Mutating a nanobody against a Bacteroidales peptidase

The target was a peptidase from Bacteroidales.

Target sequence: MISHLWKVTAKKAVGKVAKGMEVEVVKSGTTAKPVIKEIEEAFKRKYGISLISGCSLANFDMVEVK

Starting nanobody sequence: QVQLQESGGGLVQAGGSLRLSCAASGIKGSIDVAAWYRQTPGKQRERIAIILSNGRTYYVDSVKGRFTISRDDAKNTMYLQMNSLIPEDTAVYYCNLLTFGRGSYDEFWGRGTQVTVSS

Computed backbone of the complex, before any changes:
């Protein structure tokens, strides 16, 4: 199973997330980009914070690490 | 100048254990992602374990349950504990580190350490 590593960066401050905060998401067996639930779990694990209700992917830049 | 040095490889009997270490020097800032790769002759290098900045880990199926990746950020050192080794684990093992910057990332590789598992 091939895994894909994504670097996810906040484009702007939203709730407790500061502009420029970074997390990583691993997607196994798919080339799909991270979804909001995966990003929230990554922020919670790394920083101990949750995303605001209704937070969208538009708040984040996502780059696959090749 | 960033340098990675793997250690802990060698010859071991099947069923045995080894612990690989990867010490990084010259890193400015923090290590964001660390991984172990392995390569056998005639095959492409395979990422077998990865540890994220949040501590989450992922493994390929062939090593899951037997290998454990860990990191000690105070020492800029990454580890791979390898248990229940089998001859198919014989390979050169490489450490790989990523550091994130503005809009990009830098990638660093060790020189590799040989692990040989005899039956």
């Amino acid at each position: 199973m091939i895994s894909h590593l994504w670097k996810v960066t906040a484009k702007k401050a939203v709730g407790k997330v500061a502009k420029g905060m970074e997390v990583e998401v691993v997607k196994s067996g798919t080339t799909a980009k991270p979804v909001i639930k995966e990003i929230e779990e990554a922020f919670k694990r790394k920083y101990g914070i949750s995303l605001i209700s209704g937070c969208s992917l538009a708040n984040f830049d996502m780059v696959e690490v090749k | 100048q960033v340098q990675l040095q793997e250690s802990g490889g060698g010859l071991v009997q099947a069923g045995g254990s080894l612990r690989l270490s990867c010490a990084a020097s010259g890193i400015k800032g923090s290590i964001d992602v660390a991984a172990w790769y392995r390569q056998t002759p005639g095959k492409q290098r395979e990422r077998i374990a990865i540890i994220l900045s949040n501590g989450r880990t992922y493994y390929v199926d062939s090593v899951k349950g037997r290998f454990t990746i860990s990191r000690d950020d105070a020492k800029n050192t990454m580890y791979l504990q390898m248990n229940s080794l089998i001859p198919e684990d014989t390979a050169v093992y490489y450490c790989n580190l990523l550091t994130f910057g503005r809009g990009s990332y830098d990638e660093f590789w060790g020189r590799g350490t040989q692990v040989t598992v005899s039956s």

Nothing was measured experimentally; all structures and binding effects are computational predictions.

The first candidate carried F100K in the nanobody's CDR3, and its predicted engagement of the target waned sharply. F100 had rested against target K7, E22 and E24, whereas the mutant could not be placed reliably. Lysine might seem a good partner for two glutamates, but the site probably needed a broad ring more than a charge. The starting design remained the current lead.

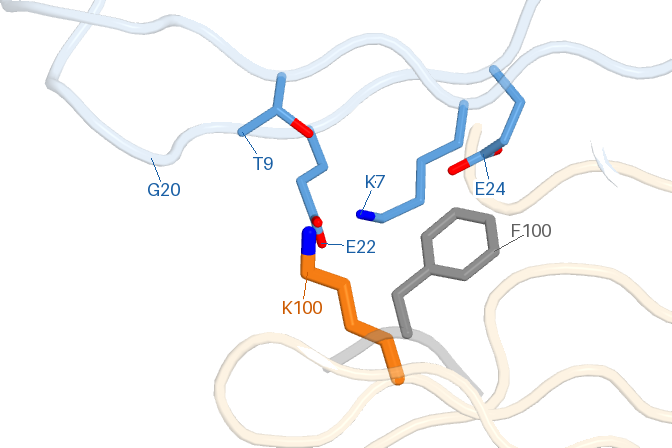
F100K laid onto the earlier design's pose, with the old side chain gray, the new one orange and target residues, including K7, E22 and E24, blue. Each close-up shows one of several predicted models, with close polar atoms joined by dashes; only those that persist from model to model count as bonds in the text.

Combining S30R in CDR1, N54D in CDR2 and S104G in CDR3 helped predicted binding. D54 stayed against target R45 and K46, trading a backbone hydrogen bond to R45 for a salt bridge. G104 made a backbone hydrogen bond to target K7, which serine had only grazed. Either gain may have outweighed bringing R30 near the like charge of target K46. All three mutations entered the current lead.

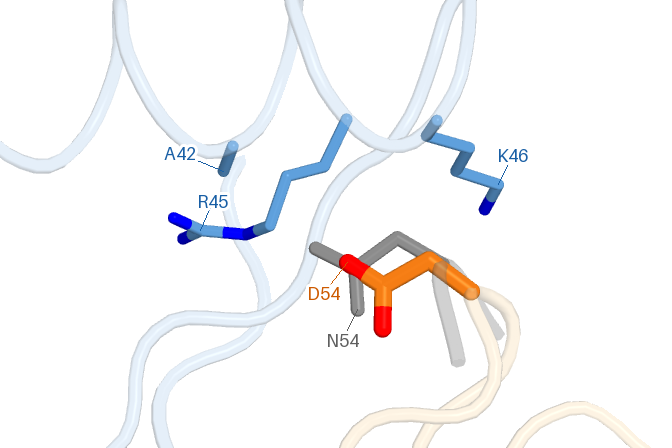
N54D with target A42, R45 and K46.

The V33K, R56E and G104W mutant was expected to bind far less avidly than the current lead and was dropped. No dependable binding mode emerged. In the lead, V33 lay against target L5 and E24, R56 against target R45, and G104 bonded to target K7. Burying a lysine or replacing glycine with a bulky ring could have caused the loss, but the effects were not separable.

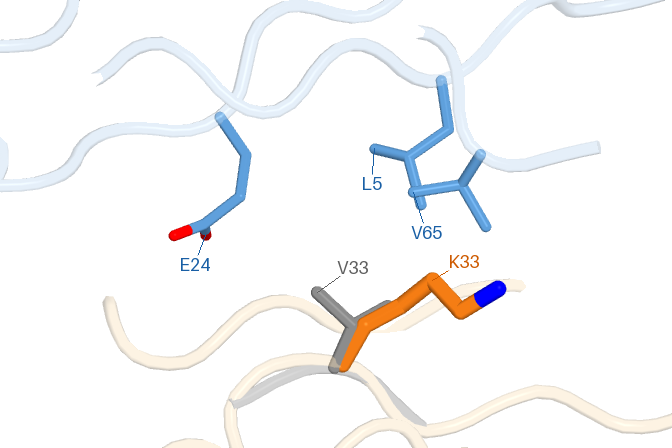
V33K laid onto the earlier design's pose, with target L5, E24 and V65.

With R56F alone, in CDR2, modelled engagement intensified. Arginine had pressed against target R45 despite their shared positive charge. Phenylalanine kept the contact, presumably relieving repulsion while offering a flat face to the target's guanidinium group. Nearby, nanobody Y58 gained contacts with target S3 and S28, including a hydrogen bond to S28. R56F was carried forward.

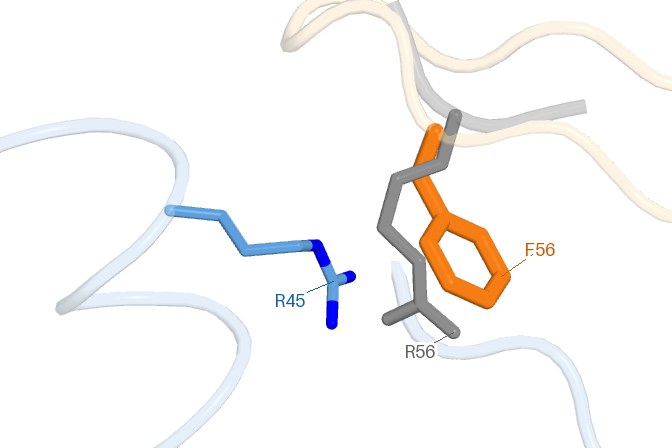
R56F with target R45.

The combined D32G, G101R and E107Q change helped computed binding. Removing D32 from CDR1 took a negative charge away from target E24, a plausible benefit that was never tested alone. In CDR3, R101 kept glycine's backbone hydrogen bond to target K7, and residue 107 still only brushed target K66. Although nanobody F100 lost contact with target E22, this candidate became the current lead.

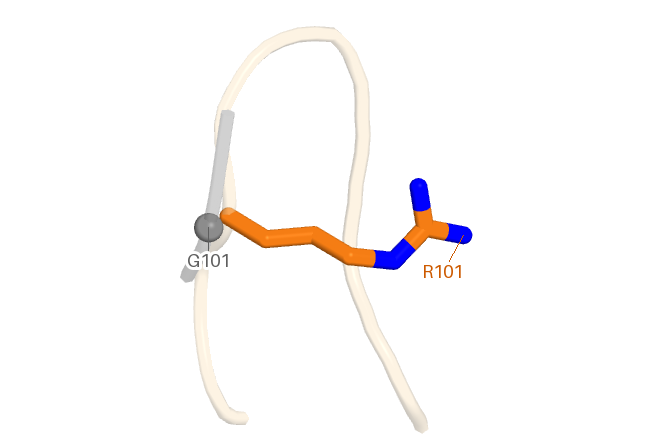
G101R, with no target residue close enough to be drawn.

The D54W mutant was predicted to bind far less avidly than the current lead. Tryptophan touched target E24, A42, R45 and K46 and hydrogen-bonded to the E24 backbone. However, the salt bridge to R45 vanished, and nanobody I50 lost contact with target V26. The added surface apparently could not repay those losses, so D54 stayed.

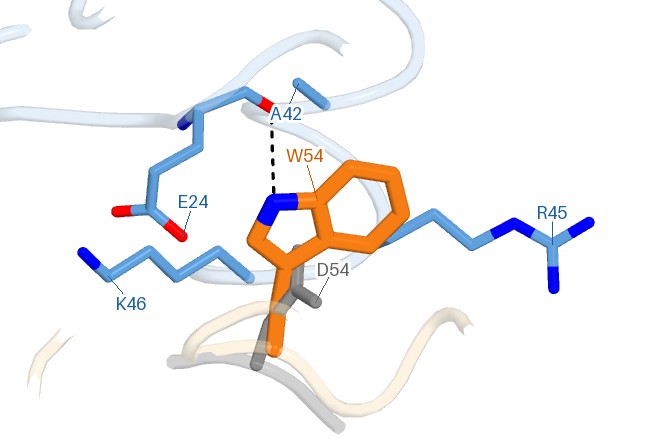
D54W with target E24, A42, R45 and K46.

Predicted engagement by the Y58F variant persisted essentially unchanged. With or without its hydroxyl, this CDR2 ring lay against target S3, V26 and S28, suggesting that the ring supplied most of what the position contributed. The current lead kept tyrosine.

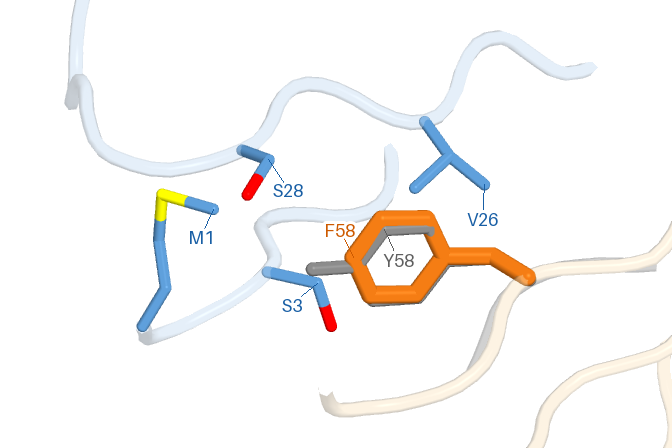
Y58F with target M1, S3, V26 and S28.

Together, S53D, R101A and Q107E hurt predicted binding severely, leaving no convincing complex, and were discarded. S53 in CDR2 had hydrogen-bonded to target E24 and K46, so aspartate there probably met repulsion from E24. The other mutations seemed milder, since R101 had bonded to target K7 through its backbone and Q107 had scarcely reached target K66, but they could not be ruled out.

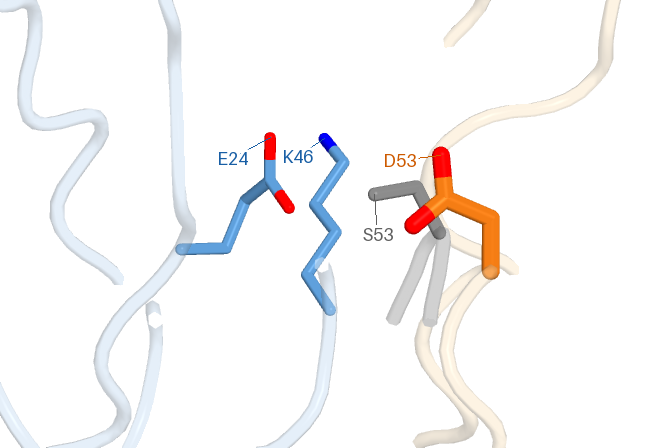
S53D with target E24 and K46.

The V33D, I50F and F100L mutant was expected to bind much less avidly than the current lead and was set aside. Its position on the target was uncertain. Previously, V33 had met target L5 and E24, I50 had covered target L5 and V26, and F100 had leaned on target K7 and E24. An acid beside E24, crowding of the hydrophobic patch and loss of the ring at 100 were all possible causes.

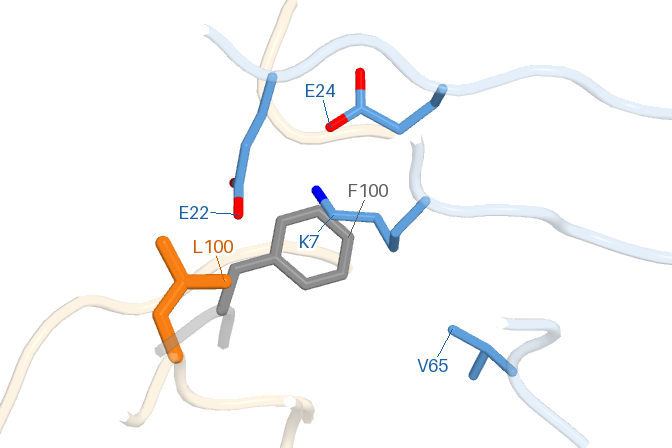
F100L with target K7, E22, E24 and V65.

Modelled engagement by the F100Y variant stayed about the same. Tyrosine added a hydrogen bond to target E24 and contact with target E22, while nanobody Y105 gained contact with target K7. In exchange, R101 and G104 lost their backbone hydrogen bonds to target K7, and Y105 lost its bond to the target K66 backbone. Gains and losses seemingly cancelled, and F100 was retained.

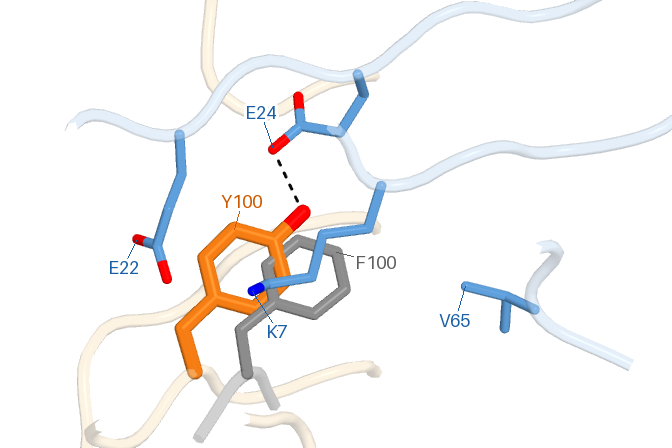
F100Y with target K7, E22, E24 and V65.

The D54E, R101S and Y105L change greatly hurt computed binding. E54 preserved the salt bridge to target R45, but the longer side chain brought its charge near target E24. S101 lost the bond to target K7. Y105 had lain against target V63 and V65 and bonded to the K66 backbone, whereas leucine merely skimmed target K7 and V65. Nanobody L52 and Y58 also lost their contacts with target V26 and S28, respectively. The damage may have been cumulative, and none of these mutations was kept.

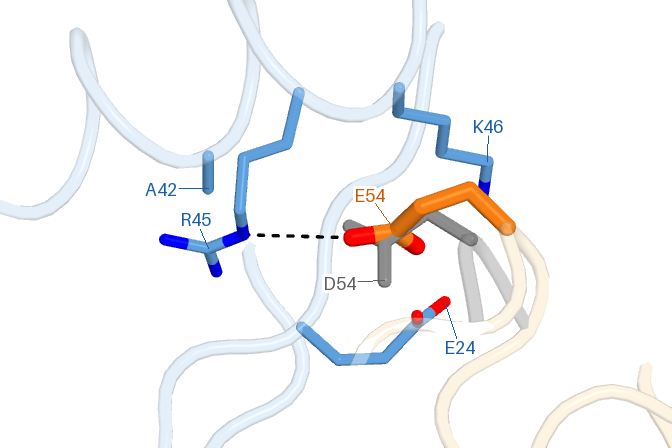
D54E with target E24, A42, R45 and K46.

The F56D mutant was predicted to bind less avidly than the current lead. Aspartate maintained contact with target R45 and added a salt bridge, so the contacts alone did not explain the decline. Perhaps a second acid beside R45, already paired with nanobody D54, was worth less than an aromatic face. F56 stayed.

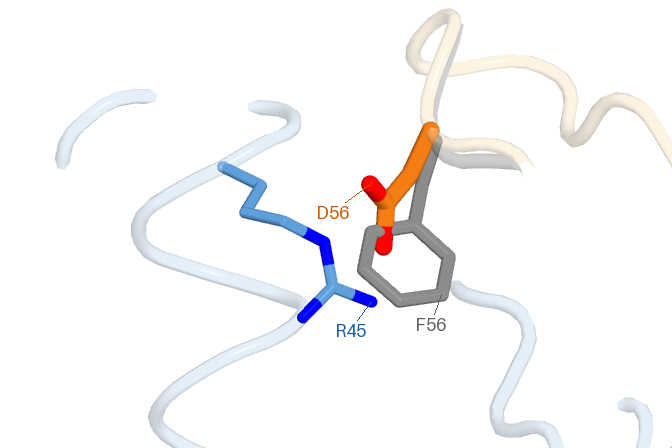
F56D with target R45.

With L52Y, Y58H and Y105L, predicted engagement waned steeply, and no reliable arrangement was found. L52 had fitted against target E24 and V26, where tyrosine may have been too large. Histidine offered a smaller, more polar ring to target S3, V26 and S28, and L105 lacked the hydroxyl to bond with the target K66 backbone. No single cause could be assigned, and the current lead stood.

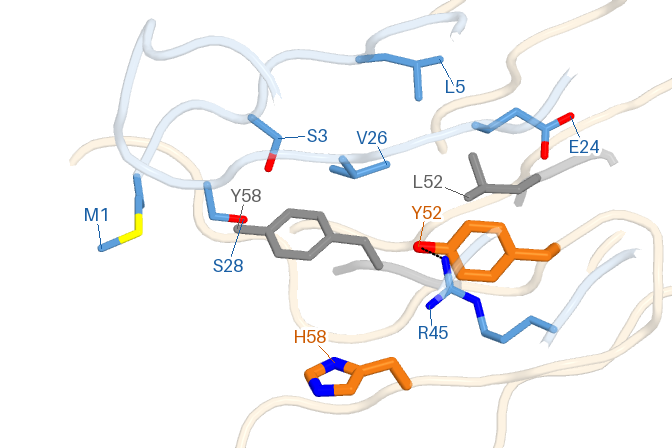
L52Y and Y58H with target residues including S3, E24, V26 and S28.

Introducing L52I, D54E and L98F hurt modelled binding badly, and this candidate, which had no well-defined placement, was dropped. L52 had contacted target E24 and V26, D54 had paired with target R45, and L98 had touched target V65. Each mutation preserved chemical character while altering branching, length or bulk, which suggested that shape mattered at one or more of these sites.

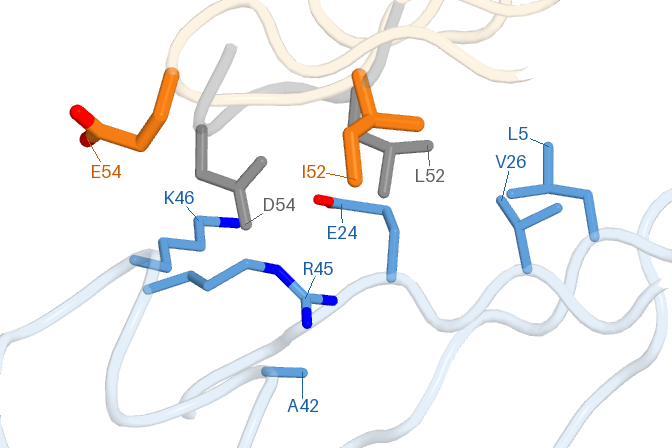
D54E and L52I with target residues including E24, V26, R45 and K46.

The L98I mutant was expected to bind more avidly than the current lead, and replaced it. This CDR3 residue touched target V65 both before and after, so the contacts offered no clear explanation. Isoleucine's branching near the backbone may have improved the fit or steadied the loop.

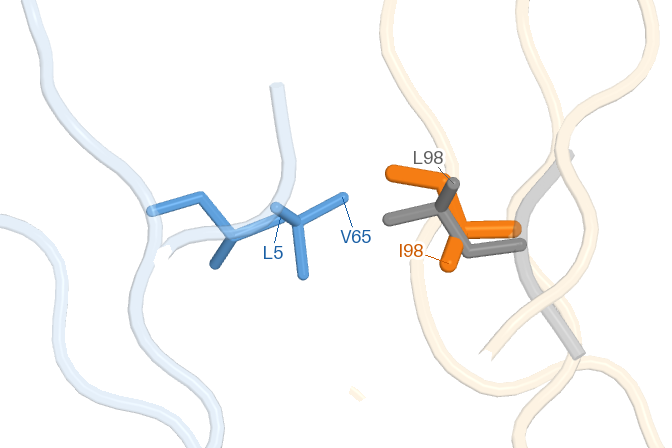
L98I with target L5 and V65.

Predicted engagement by the S53D, F56R and F100G variant fell drastically, with no trustworthy complex. The mutations replaced a hydrogen-bonding partner of target E24 with an acid, restored a positive charge beside target R45, and removed the ring that had covered target K7, E24 and V65. Any of these could have contributed, and none was adopted.

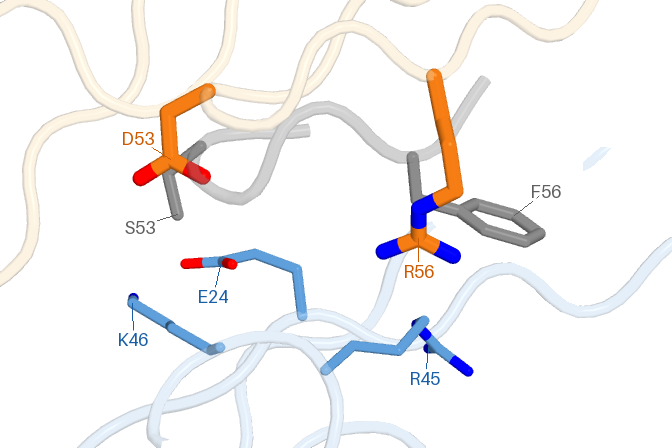
S53D and F56R with target E24, R45 and K46.

The best design overall was the L98I candidate, which also carried S30R, D32G, N54D, R56F, G101R, S104G and E107Q. It was predicted to bind far better than the starting nanobody, with a confidently modelled interface.

Final sequence: QVQLQESGGGLVQAGGSLRLSCAASGIKGRIGVAAWYRQTPGKQRERIAIILSDGFTYYVDSVKGRFTISRDDAKNTMYLQMNSLIPEDTAVYYCNLITFRRGGYDQFWGRGTQVTVSS

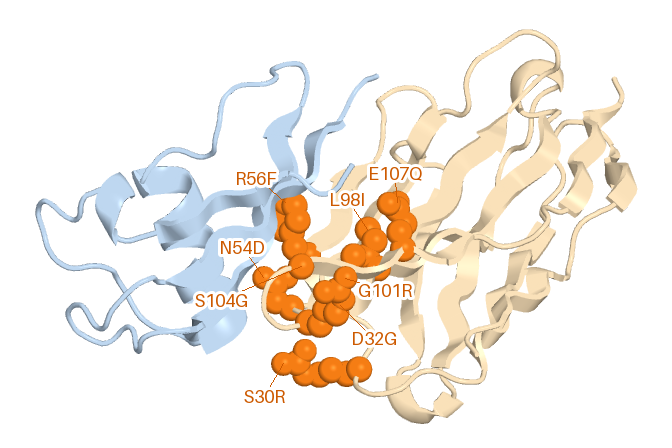
The final complex, with the target pale blue, the nanobody pale orange and side chains that differ from the start as orange spheres.

For this target, the predictions favored a CDR2 with serine at 53 to hydrogen-bond with target E24 and K46, aspartate at 54 to pair with target R45, and phenylalanine at 56 against that same arginine. They favored keeping aliphatic V33, I50 and L52 over target L5, E24 and V26, with isoleucine at 98 against target V65. Phenylalanine and tyrosine served about equally at 58 and 100. Hydrogen bonds completed the modelled interface, from framework R47 to target S3, from the R101 and G104 backbones to target K7, and from Y105 and Q107 to the target K66 backbone.

The predictions disfavored lysine at nanobody position 100, tryptophan at 54, and arginine or aspartate at 56. Less certainly, because those mutations came in groups, they argued against acids close to target E24, charges at 33, reshaping 50 or 52, and leucine at 105.